Designing a minibinder against spermidine N(1)-acetyltransferase

The target is spermidine N(1)-acetyltransferase from an unclassified Chloroflexota bacterium, possibly just one domain of it: MYYNGKLIRLRPPEAEDVPLFVHWLSNPELRYYVTVRYISEALERRWFEGLVPSTGGAAPDRLHFVIETLEGAQPIGVIGLDGINWRDRNAEFGIIIGDPDFWGKGFGSDALLAILNVGFCWFNLHRIFLHVVGENTRAIRAYEKCGFKHEGRLRDAVFIDGAYHDLLLMSVLAEEFINTP

The starting binder has 72 residues: SAAAEMVRQFFEQARENAEYFAGMASFSDPALREFFRLLLATNGKPTKEQLRRIAKRTRNPFLKRLLEKLLQ

Co-folded model of the target and the binder:
């Protein structure tokens, strides 16, 4: 799938991307705020191979895409949906902007709006949700601006750098997204 | 207008990805799958009557709203 936002496009991951995924995930600050834990090329290739739609007609439970800039066609991150429940029409969202030069410049928000469009319009999902570390105030503000609402706080849900941290649960519904200007 | 351009760009993206989206839509909304097949069959230029039929059948609120705007 190729899908354009204003600053980025979403494209299928390729095997040639795997070393770049490993490079991004080797940065401890990046992994601090994400749920993806593949830090070796061998494990990351297994994760990538699990995304290949080799099953053909089977309903996928996860879909991930490379975030690529429109200007210069530069891969800058990964975005996707996990735990896709086609009966209940919900999925968990995750994003990594791997290149720090692209943090805080709207690329992540543009990619988020792109995947919400795909998920709600084209996959016919009803609900998309996420978990975010409570200290990640930049990401929380970005999610709020994209229409995500707070649903709860999971106390001591994740252990990072010798301490437990809360996860915030946030979500957006299909009709809330279509009513956003 | 900006809204008209967004709708046009949306249709162009759907047409370019129609096989992929038809495959995914088959899991949740048959009318949405029919919409993607219709775009392929008409080279992105379905009639208003064809679009009205899809709008009445789809349970996808976004597609309903998009088609209502196109049919105005």
């Amino acid at each position: 799938m190729y899908y354009n936002g204003k600053l980025i496009r979403l494209r299928p991951p390729e095997a040639e991307d795997v070393p770049l995924f490993v490079h991004w995930l080797s940065n401890p600050e990046l992994r601090y705020y994400v749920t993806v834990r593949y830090i070796s090329e061998a494990l990351e290739r297994r994760w990538f191979e699990g995304l290949v739609p080799s099953t053909g007609g089977a309903a996928p439970d996860r879909l991930h895409f490379v975030i690529e800039t429109l200007e210069g066609a530069q891969p800058i991150g990964v975005i996707g949906l996990d735990g896709i429940n086609w009966r209940d029409r919900n999925a968990e969202f995750g994003i990594i902007i791997g290149d720090p030069d692209f943090w805080g410049k709207g690329f992540g928000s543009d990619a988020l709006l792109a995947i919400l469009n795909v998920g709600f319009c084209w996959f016919n999902l009803h609900r998309i949700f996420l978990h975010v570390v409570g200290e990640n105030t930049r990401a929380i503000r970005a999610y709020e601006k994209c229409g995500f609402k707070h649903e709860g706080r999971l106390r001591d849900a994740v252990f990072i750098d010798g301490a437990y941290h809360d996860l915030l649960l946030m979500s957006v519904l299909a009709e809330e997204f279509i009513n956003t200007p | 207008s900006a809204a008209a351009e967004m709708v046009r760009q949306f249709f162009e993206q759907a047409r370019e990805n129609a096989e992929y989206f038809a495959g995914m839509a088959s899991f949740s909304d048959p009318a949405l799958r029919e919409f993607f097949r219709l775009l392929l069959a008409t080279n992105g230029k379905p009639t208003k009557e064809q679009l009205r039929r899809i709008a009445k059948r789809t349970r996808n609120p976004f597609l309903k709203r998009l088609l209502e705007k196109l049919l105005q």

The site on the target includes a helical stretch from Val118 to Phe123, the adjoining Asn124, and Ala174, Phe177 and Ile178 on another helix. Strands supply Leu63, Phe65 and Arg89, while loops supply Met1 through Asn4, Ala59, Pro60 and Trp86.

All structures and binding effects here are computed, and none has been tested experimentally. Each candidate is compared with the parent sequence, the best design up to that point. Initially that is the starting binder, which has no reliable placement on the target.

With binder Phe27 to Val and Phe62 to Tyr in place, the candidate is predicted to underperform the parent sequence. The swaps shrink a loop side chain and add a hydroxyl in helix 4. Neither design docks convincingly, so contacts cannot explain the result.

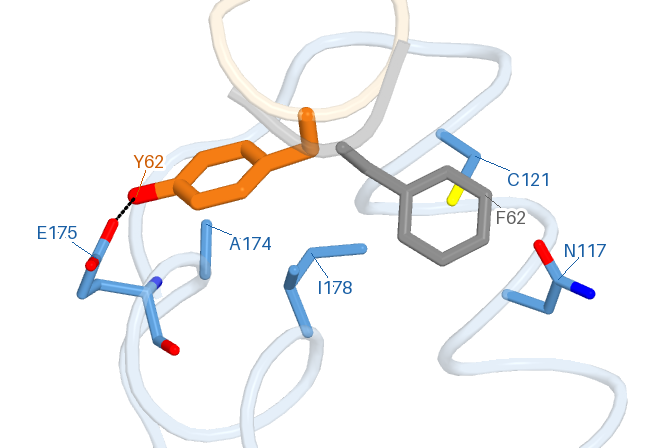
Phe62 to Tyr with target Cys121, Ala174 and Ile178, showing the old side chain in gray, the new in orange and the target in blue. Only one of the repeated predictions is pictured each time, with dashes for its possible hydrogen bonds; the description keeps to bonds found in a majority of the models.

In a word, the prediction for Phe21 to Tyr, Phe27 to Trp and Asn60 to His is worse. Both phenylalanines stay aromatic but gain hydrogen-bonding groups, and a loop amide becomes a ring. The binder's placement remains uncertain.

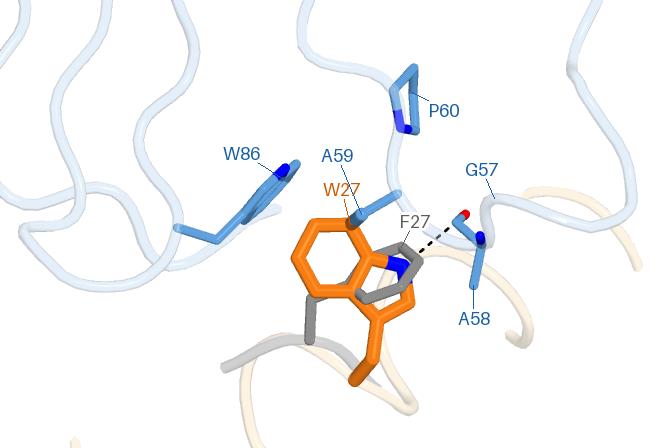
Phe27 to Trp with target Ala59, Pro60 and Trp86.

For Phe27 to Leu, Pro61 to Leu and Arg65 to Glu, the binding outlook is likely negative. The start of helix 4 loses a rigid proline, and a nearby charge reverses, but there is no dependable interface in which to judge either change.

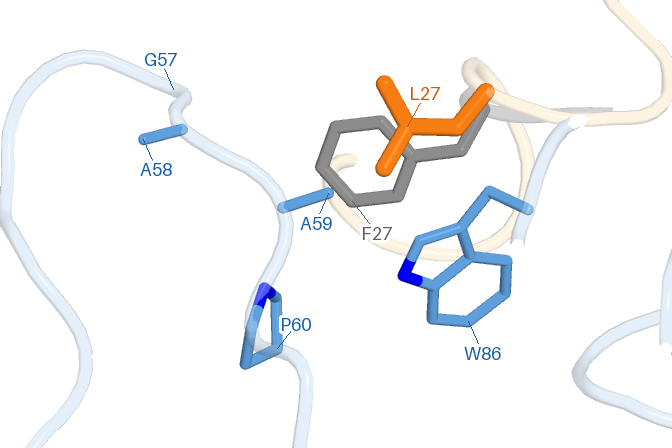
Phe27 to Leu with target Ala59, Pro60 and Trp86.

Assessed together, Phe27 to Met and Phe35 to Leu give a binder modeled as weaker than the parent sequence. Both swaps keep hydrophobic character while removing a ring, one in a loop and one in helix 2. No trustworthy pose emerges.

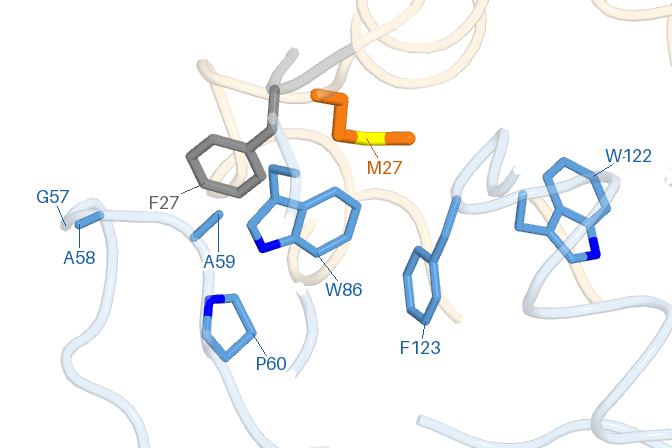
Phe27 to Met with target Pro60, Trp86, Trp122 and Phe123.

With Gln13 to His and Asp29 to Glu in place, the binder is expected to fall behind the parent sequence. Helix 1 gains an imidazole and a loop acid lengthens by one carbon. These modest changes leave the docking unresolved.

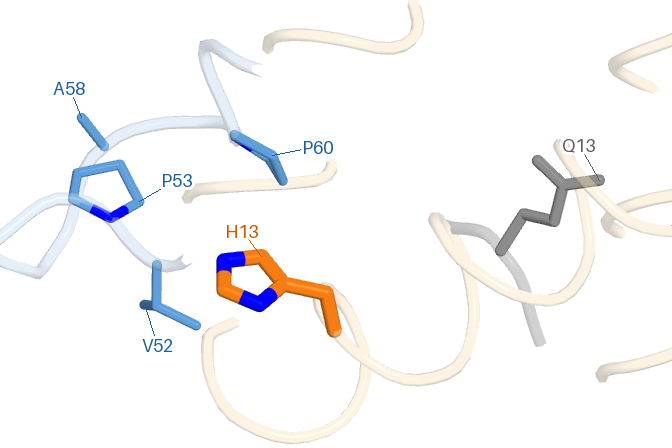
Gln13 to His with target Val52, Pro53 and Pro60, the old binder overlaid on the new pose.

Summed up, Tyr20 to Arg with Arg65 to Asp is computed to be worse. A positive charge replaces a ring in helix 1, and a positive charge in helix 4 turns negative. Without a settled pose, neither can be singled out.

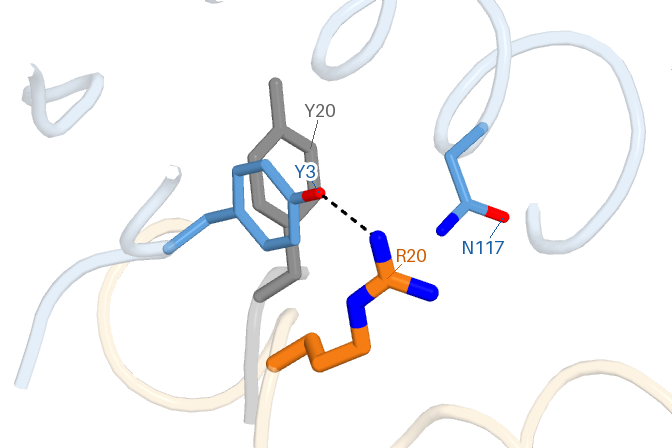
Tyr20 to Arg with target Tyr3 and Asn117, the old binder overlaid on the new pose.

The forecast for Tyr20 to Glu, Phe27 to Arg and Asn60 to Phe is unfavorable. Two aromatics become charged and a polar loop residue becomes aromatic. Redistributing the hydrophobic surface this way yields no credible complex.

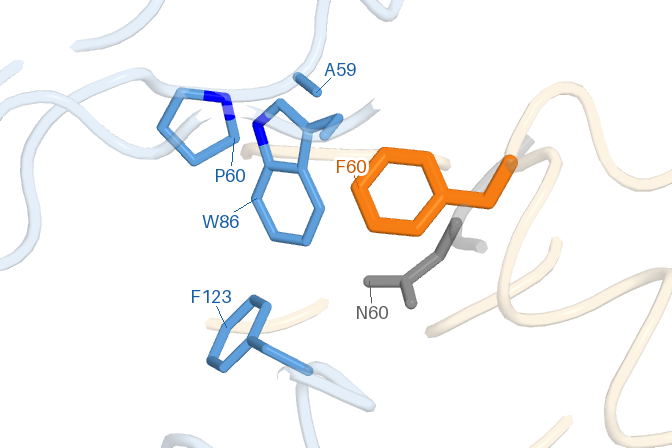
Asn60 to Phe with target Pro60, Trp86 and Phe123, the old binder overlaid on the new pose.

Taking Ala25 to Val, Pro61 to Asn and Arg65 to Gln together, the modeled binder trails the parent sequence. A loop gains a branched side chain and helix 4 gains two neutral amides. Again, no firm contacts are available to interpret.

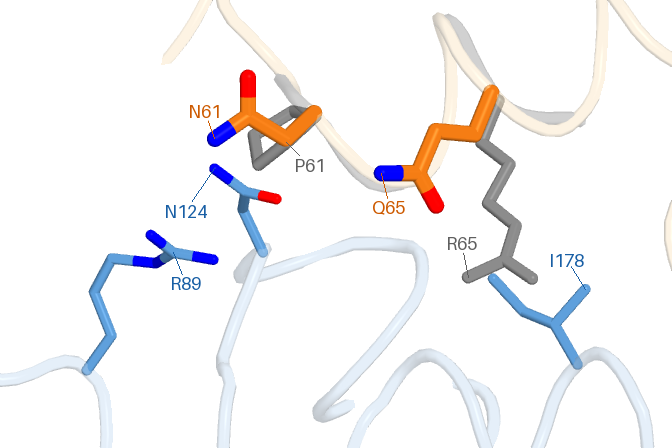
Pro61 to Asn and Arg65 to Gln with target Arg89, Asn124 and Ile178, the old binder overlaid on the new pose.

With Gln13 to Tyr and Phe36 to Trp in place, predicted binding falls below that of the parent sequence. Large aromatics can bury more surface, but adding bulk to helices 1 and 2 does not anchor this binder.

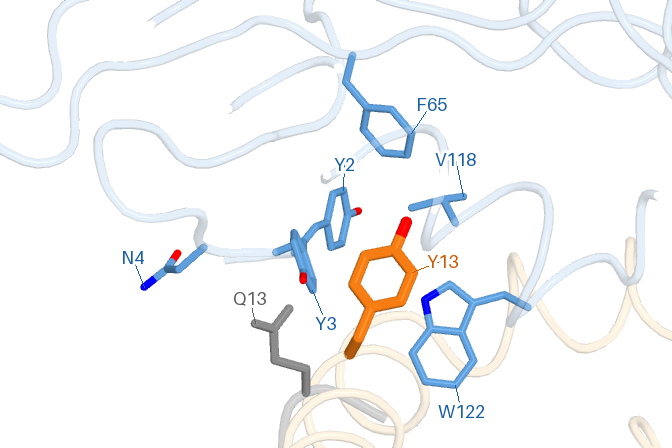
Gln13 to Tyr with target Tyr2, Tyr3, Asn4 and Trp122.

One word for the expected effect of Gln13 to Val, Ala14 to Tyr and Asp29 to Gln is worse. Helix 1 becomes more hydrophobic and the loop loses a charge, while the binder's position stays in doubt.

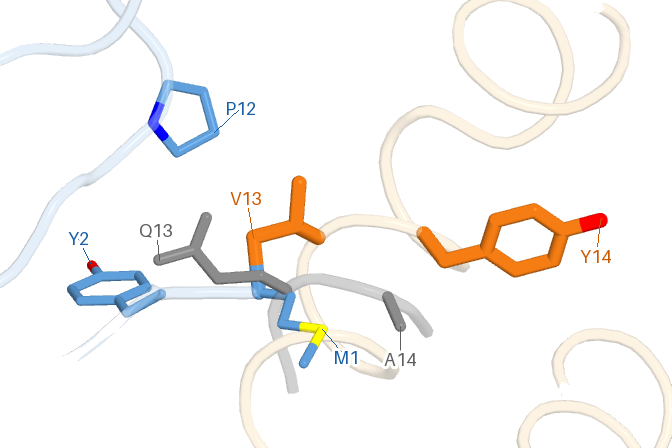
Gln13 to Val and Ala14 to Tyr with target Met1, Tyr2 and Pro12, the old binder overlaid on the new pose.

For Ala25 to Gly and Asn60 to Gln, the computed outlook is negative. Glycine loosens one loop, and glutamine extends the amide in another. The model is too uncertain to show which matters.

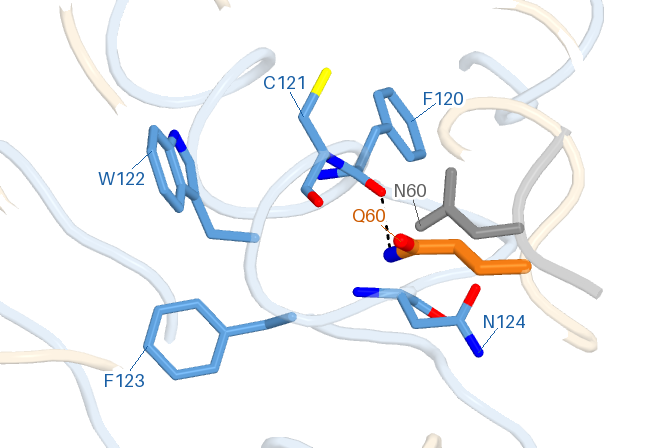
Asn60 to Gln with target Phe120, Cys121 and Asn124.

On assessment, Phe27 to Gln, Ser28 to Gln and Leu51 to Ile are predicted to do worse than the parent sequence. Neighboring loop positions become amides, and helix 3 gains a beta-branched residue, which helices generally tolerate less well. The binding mode remains undefined.

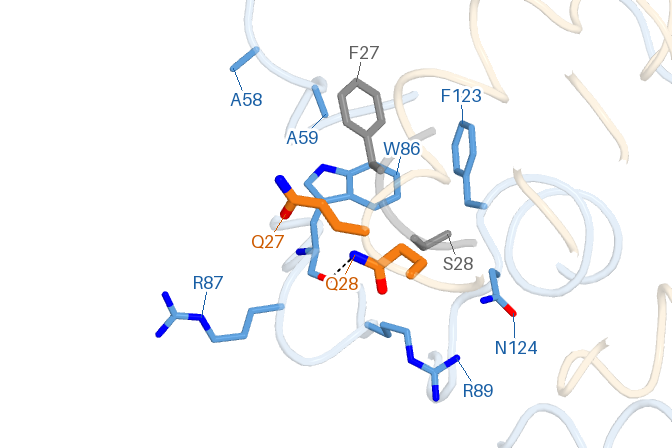
Ser28 to Gln and Phe27 to Gln with target Trp86, Arg89 and Asn124.

With Phe27 to Ile, Phe62 to Glu and Arg65 to Ile in place, the modeled binder underperforms the parent sequence. The loop loses a ring, and helix 4 loses another while becoming more negative. No reliable contacts account for the decline.

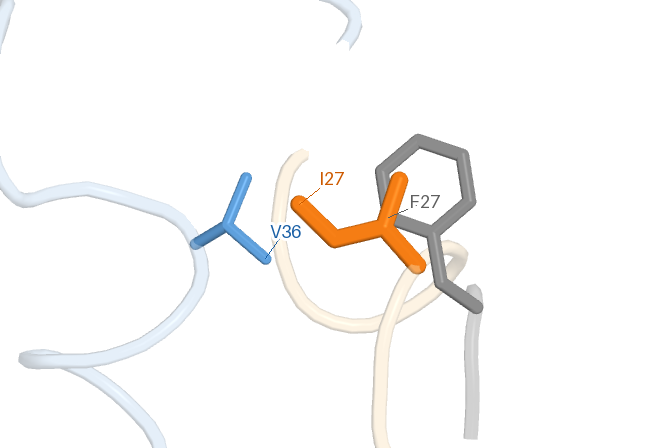
Phe27 to Ile with target Val36, the old binder overlaid on the new pose.

The one-word prediction for Asp29 to Ser and Phe35 to Arg is worse. The binder grows more positive and gives up a hydrophobic side chain in helix 2, still without docking convincingly. The starting binder remains the parent sequence.

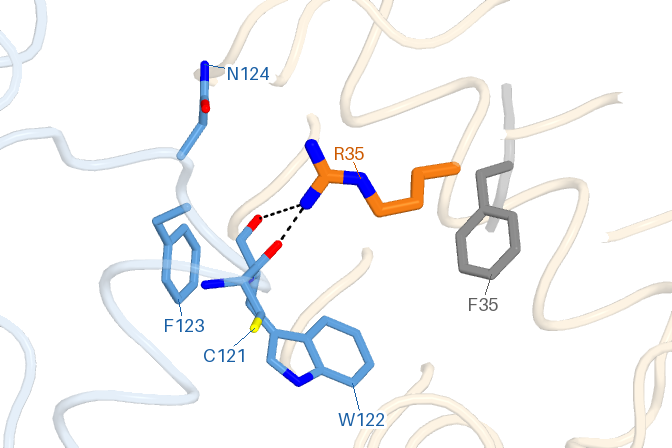
Phe35 to Arg with target Cys121, Trp122 and Phe123.

For Phe10 to Glu, Tyr20 to Phe and Phe27 to Gln, the predicted binding outlook is strongly positive. Where the parent sequence has no dependable contacts, helix 1 now has defined ones. Binder Glu10 hydrogen bonds to target Tyr3, Asn117 and Trp122, and also rests against the rings of Tyr3 and Trp122. A carboxylate can accept bonds from hydroxyl, amide and indole groups, which phenylalanine cannot do.

Binder Phe20 nestles among target Met1, Leu63, Phe65 and Phe123. This hydrophobic cluster plausibly suits a plain ring better than the tyrosine, arginine or glutamate seen here earlier. Binder Gln27 makes no lasting contact, and it also appears in an earlier losing candidate. The contacts thus point toward positions 10 and 20, although no swap is tested alone. All three carry forward into the new parent sequence.

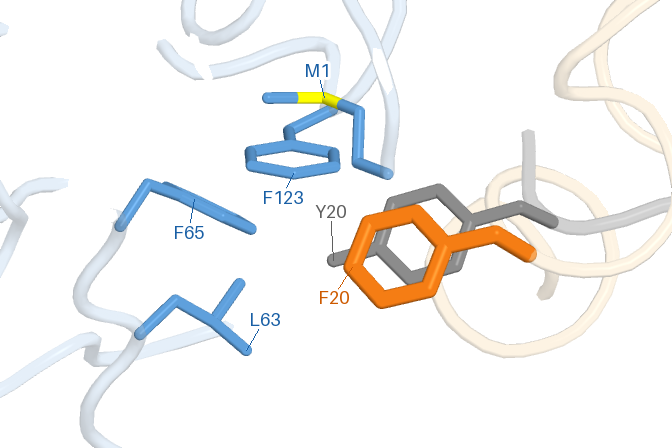
Tyr20 to Phe with target Met1, Leu63, Phe65 and Phe123.

Assessed as a pair, Gly23 to Lys and Ser26 to Pro are predicted to outperform the parent sequence. Binder Ser26 has no persistent partner, whereas Pro26 lies against target Phe123 and Asn124. Proline offers a small nonpolar surface and may also stiffen the loop. Binder Gly23 only grazes target Ala59, and Lys23 holds no steady contact, so any benefit there may come from lysine's greater preference for a helix.

Elsewhere, binder Glu10 stops leaning on target Tyr3, and binder Asn17 on target Met1. The pair comes out ahead despite these losses, though the credit cannot be divided. Both swaps join the parent sequence.

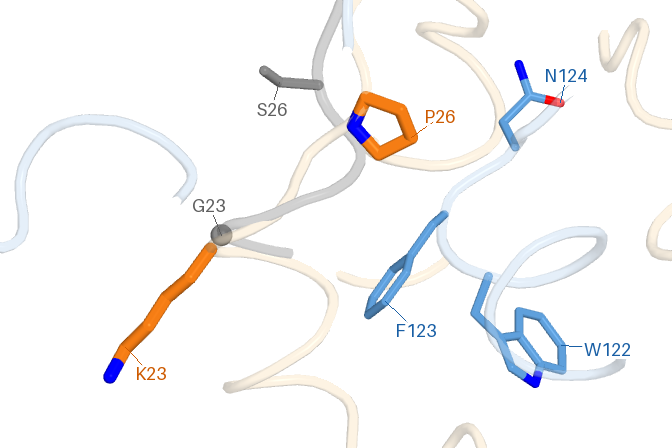
Ser26 to Pro and Gly23 to Lys with target Trp122, Phe123 and Asn124.

With Met24 to Gln, Ala25 to Met and Arg37 to Gln in place, the binder is expected to fall far short of the parent sequence. Binder Met24, in helix 1, fits against target Pro60, Trp86 and Phe123. Gln24 still reaches the aromatics but loses Pro60, and it brings a polar amide into nonpolar surroundings. Binder Pro26 also loses target Asn124, while binder Asn17 regains target Met1.

Positions 25 and 37, in the loop and helix 2, have no stable target contact before or after. Position 24 is therefore the likeliest cause, though indirect effects of the other swaps remain possible. None is kept.

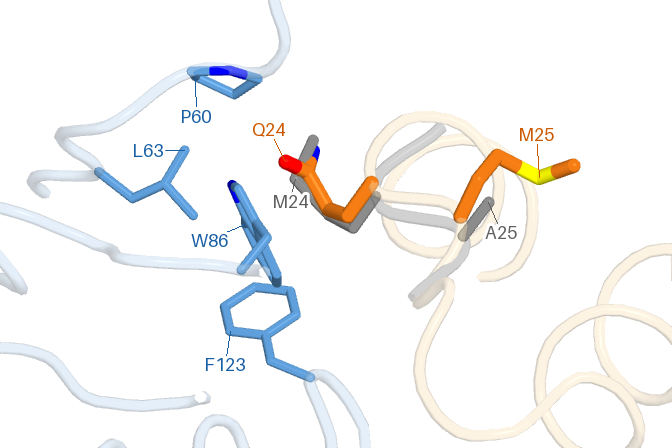
Met24 to Gln and Ala25 to Met with target Pro60, Leu63, Trp86 and Phe123.

The best design overall carries Phe10 to Glu, Tyr20 to Phe, Gly23 to Lys, Ser26 to Pro and Phe27 to Gln. Its interface is confidently modeled, and it is predicted to bind far better than the start: SAAAEMVRQEFEQARENAEFFAKMAPQSDPALREFFRLLLATNGKPTKEQLRRIAKRTRNPFLKRLLEKLLQ

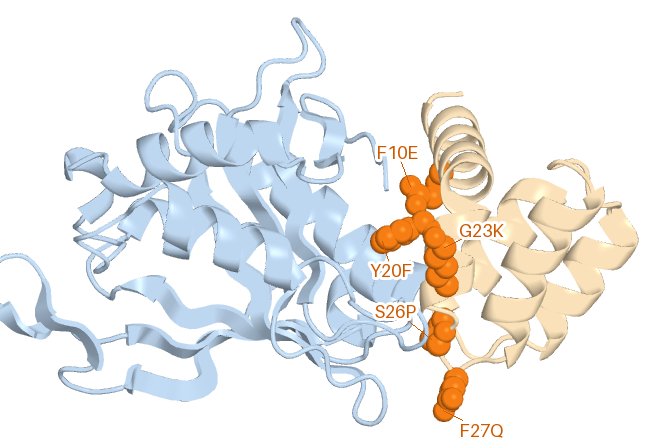
The final complex, with the target in pale blue, the binder in pale orange and the changed side chains as orange spheres.

The predictions favor a hydrophobic core centered on target Trp122 and Phe123. Binder Ala14, Phe21, Leu32, Phe35, Phe36, Leu63 and Leu66 gather around Trp122, while binder Phe20, Phe21, Met24 and Pro26 cover Phe123. In helix 4, binder Phe62 meets target Phe120, Cys121, Ala174, Phe177 and Ile178, and binder Pro61 also touches Ile178.

Polar side chains complete the modeled interface. Binder Glu10 hydrogen bonds to target Tyr3 and Trp122, and binder Ser28 and Asn60 to target Asn124. Binder Gln13 bonds to the target backbone at Asn4, Asn17 at Tyr2, Asn60 at Phe120 and Cys121, and Arg65 at Ile178.

The models argue against polar groups at binder positions 20 and 24, and they show no need for a large hydrophobe at 27. Replacing Gln13, Phe35, Asn60, Pro61, Phe62 or Arg65 also looks unpromising, although those swaps come in groups and in binders with uncertain poses. What the predictions favor is an acidic hydrogen-bond acceptor at 10, plain aromatic rings at 20, 21 and 62, a flexible hydrophobe at 24 and a compact proline at 26, with the surrounding hydrogen bonds preserved.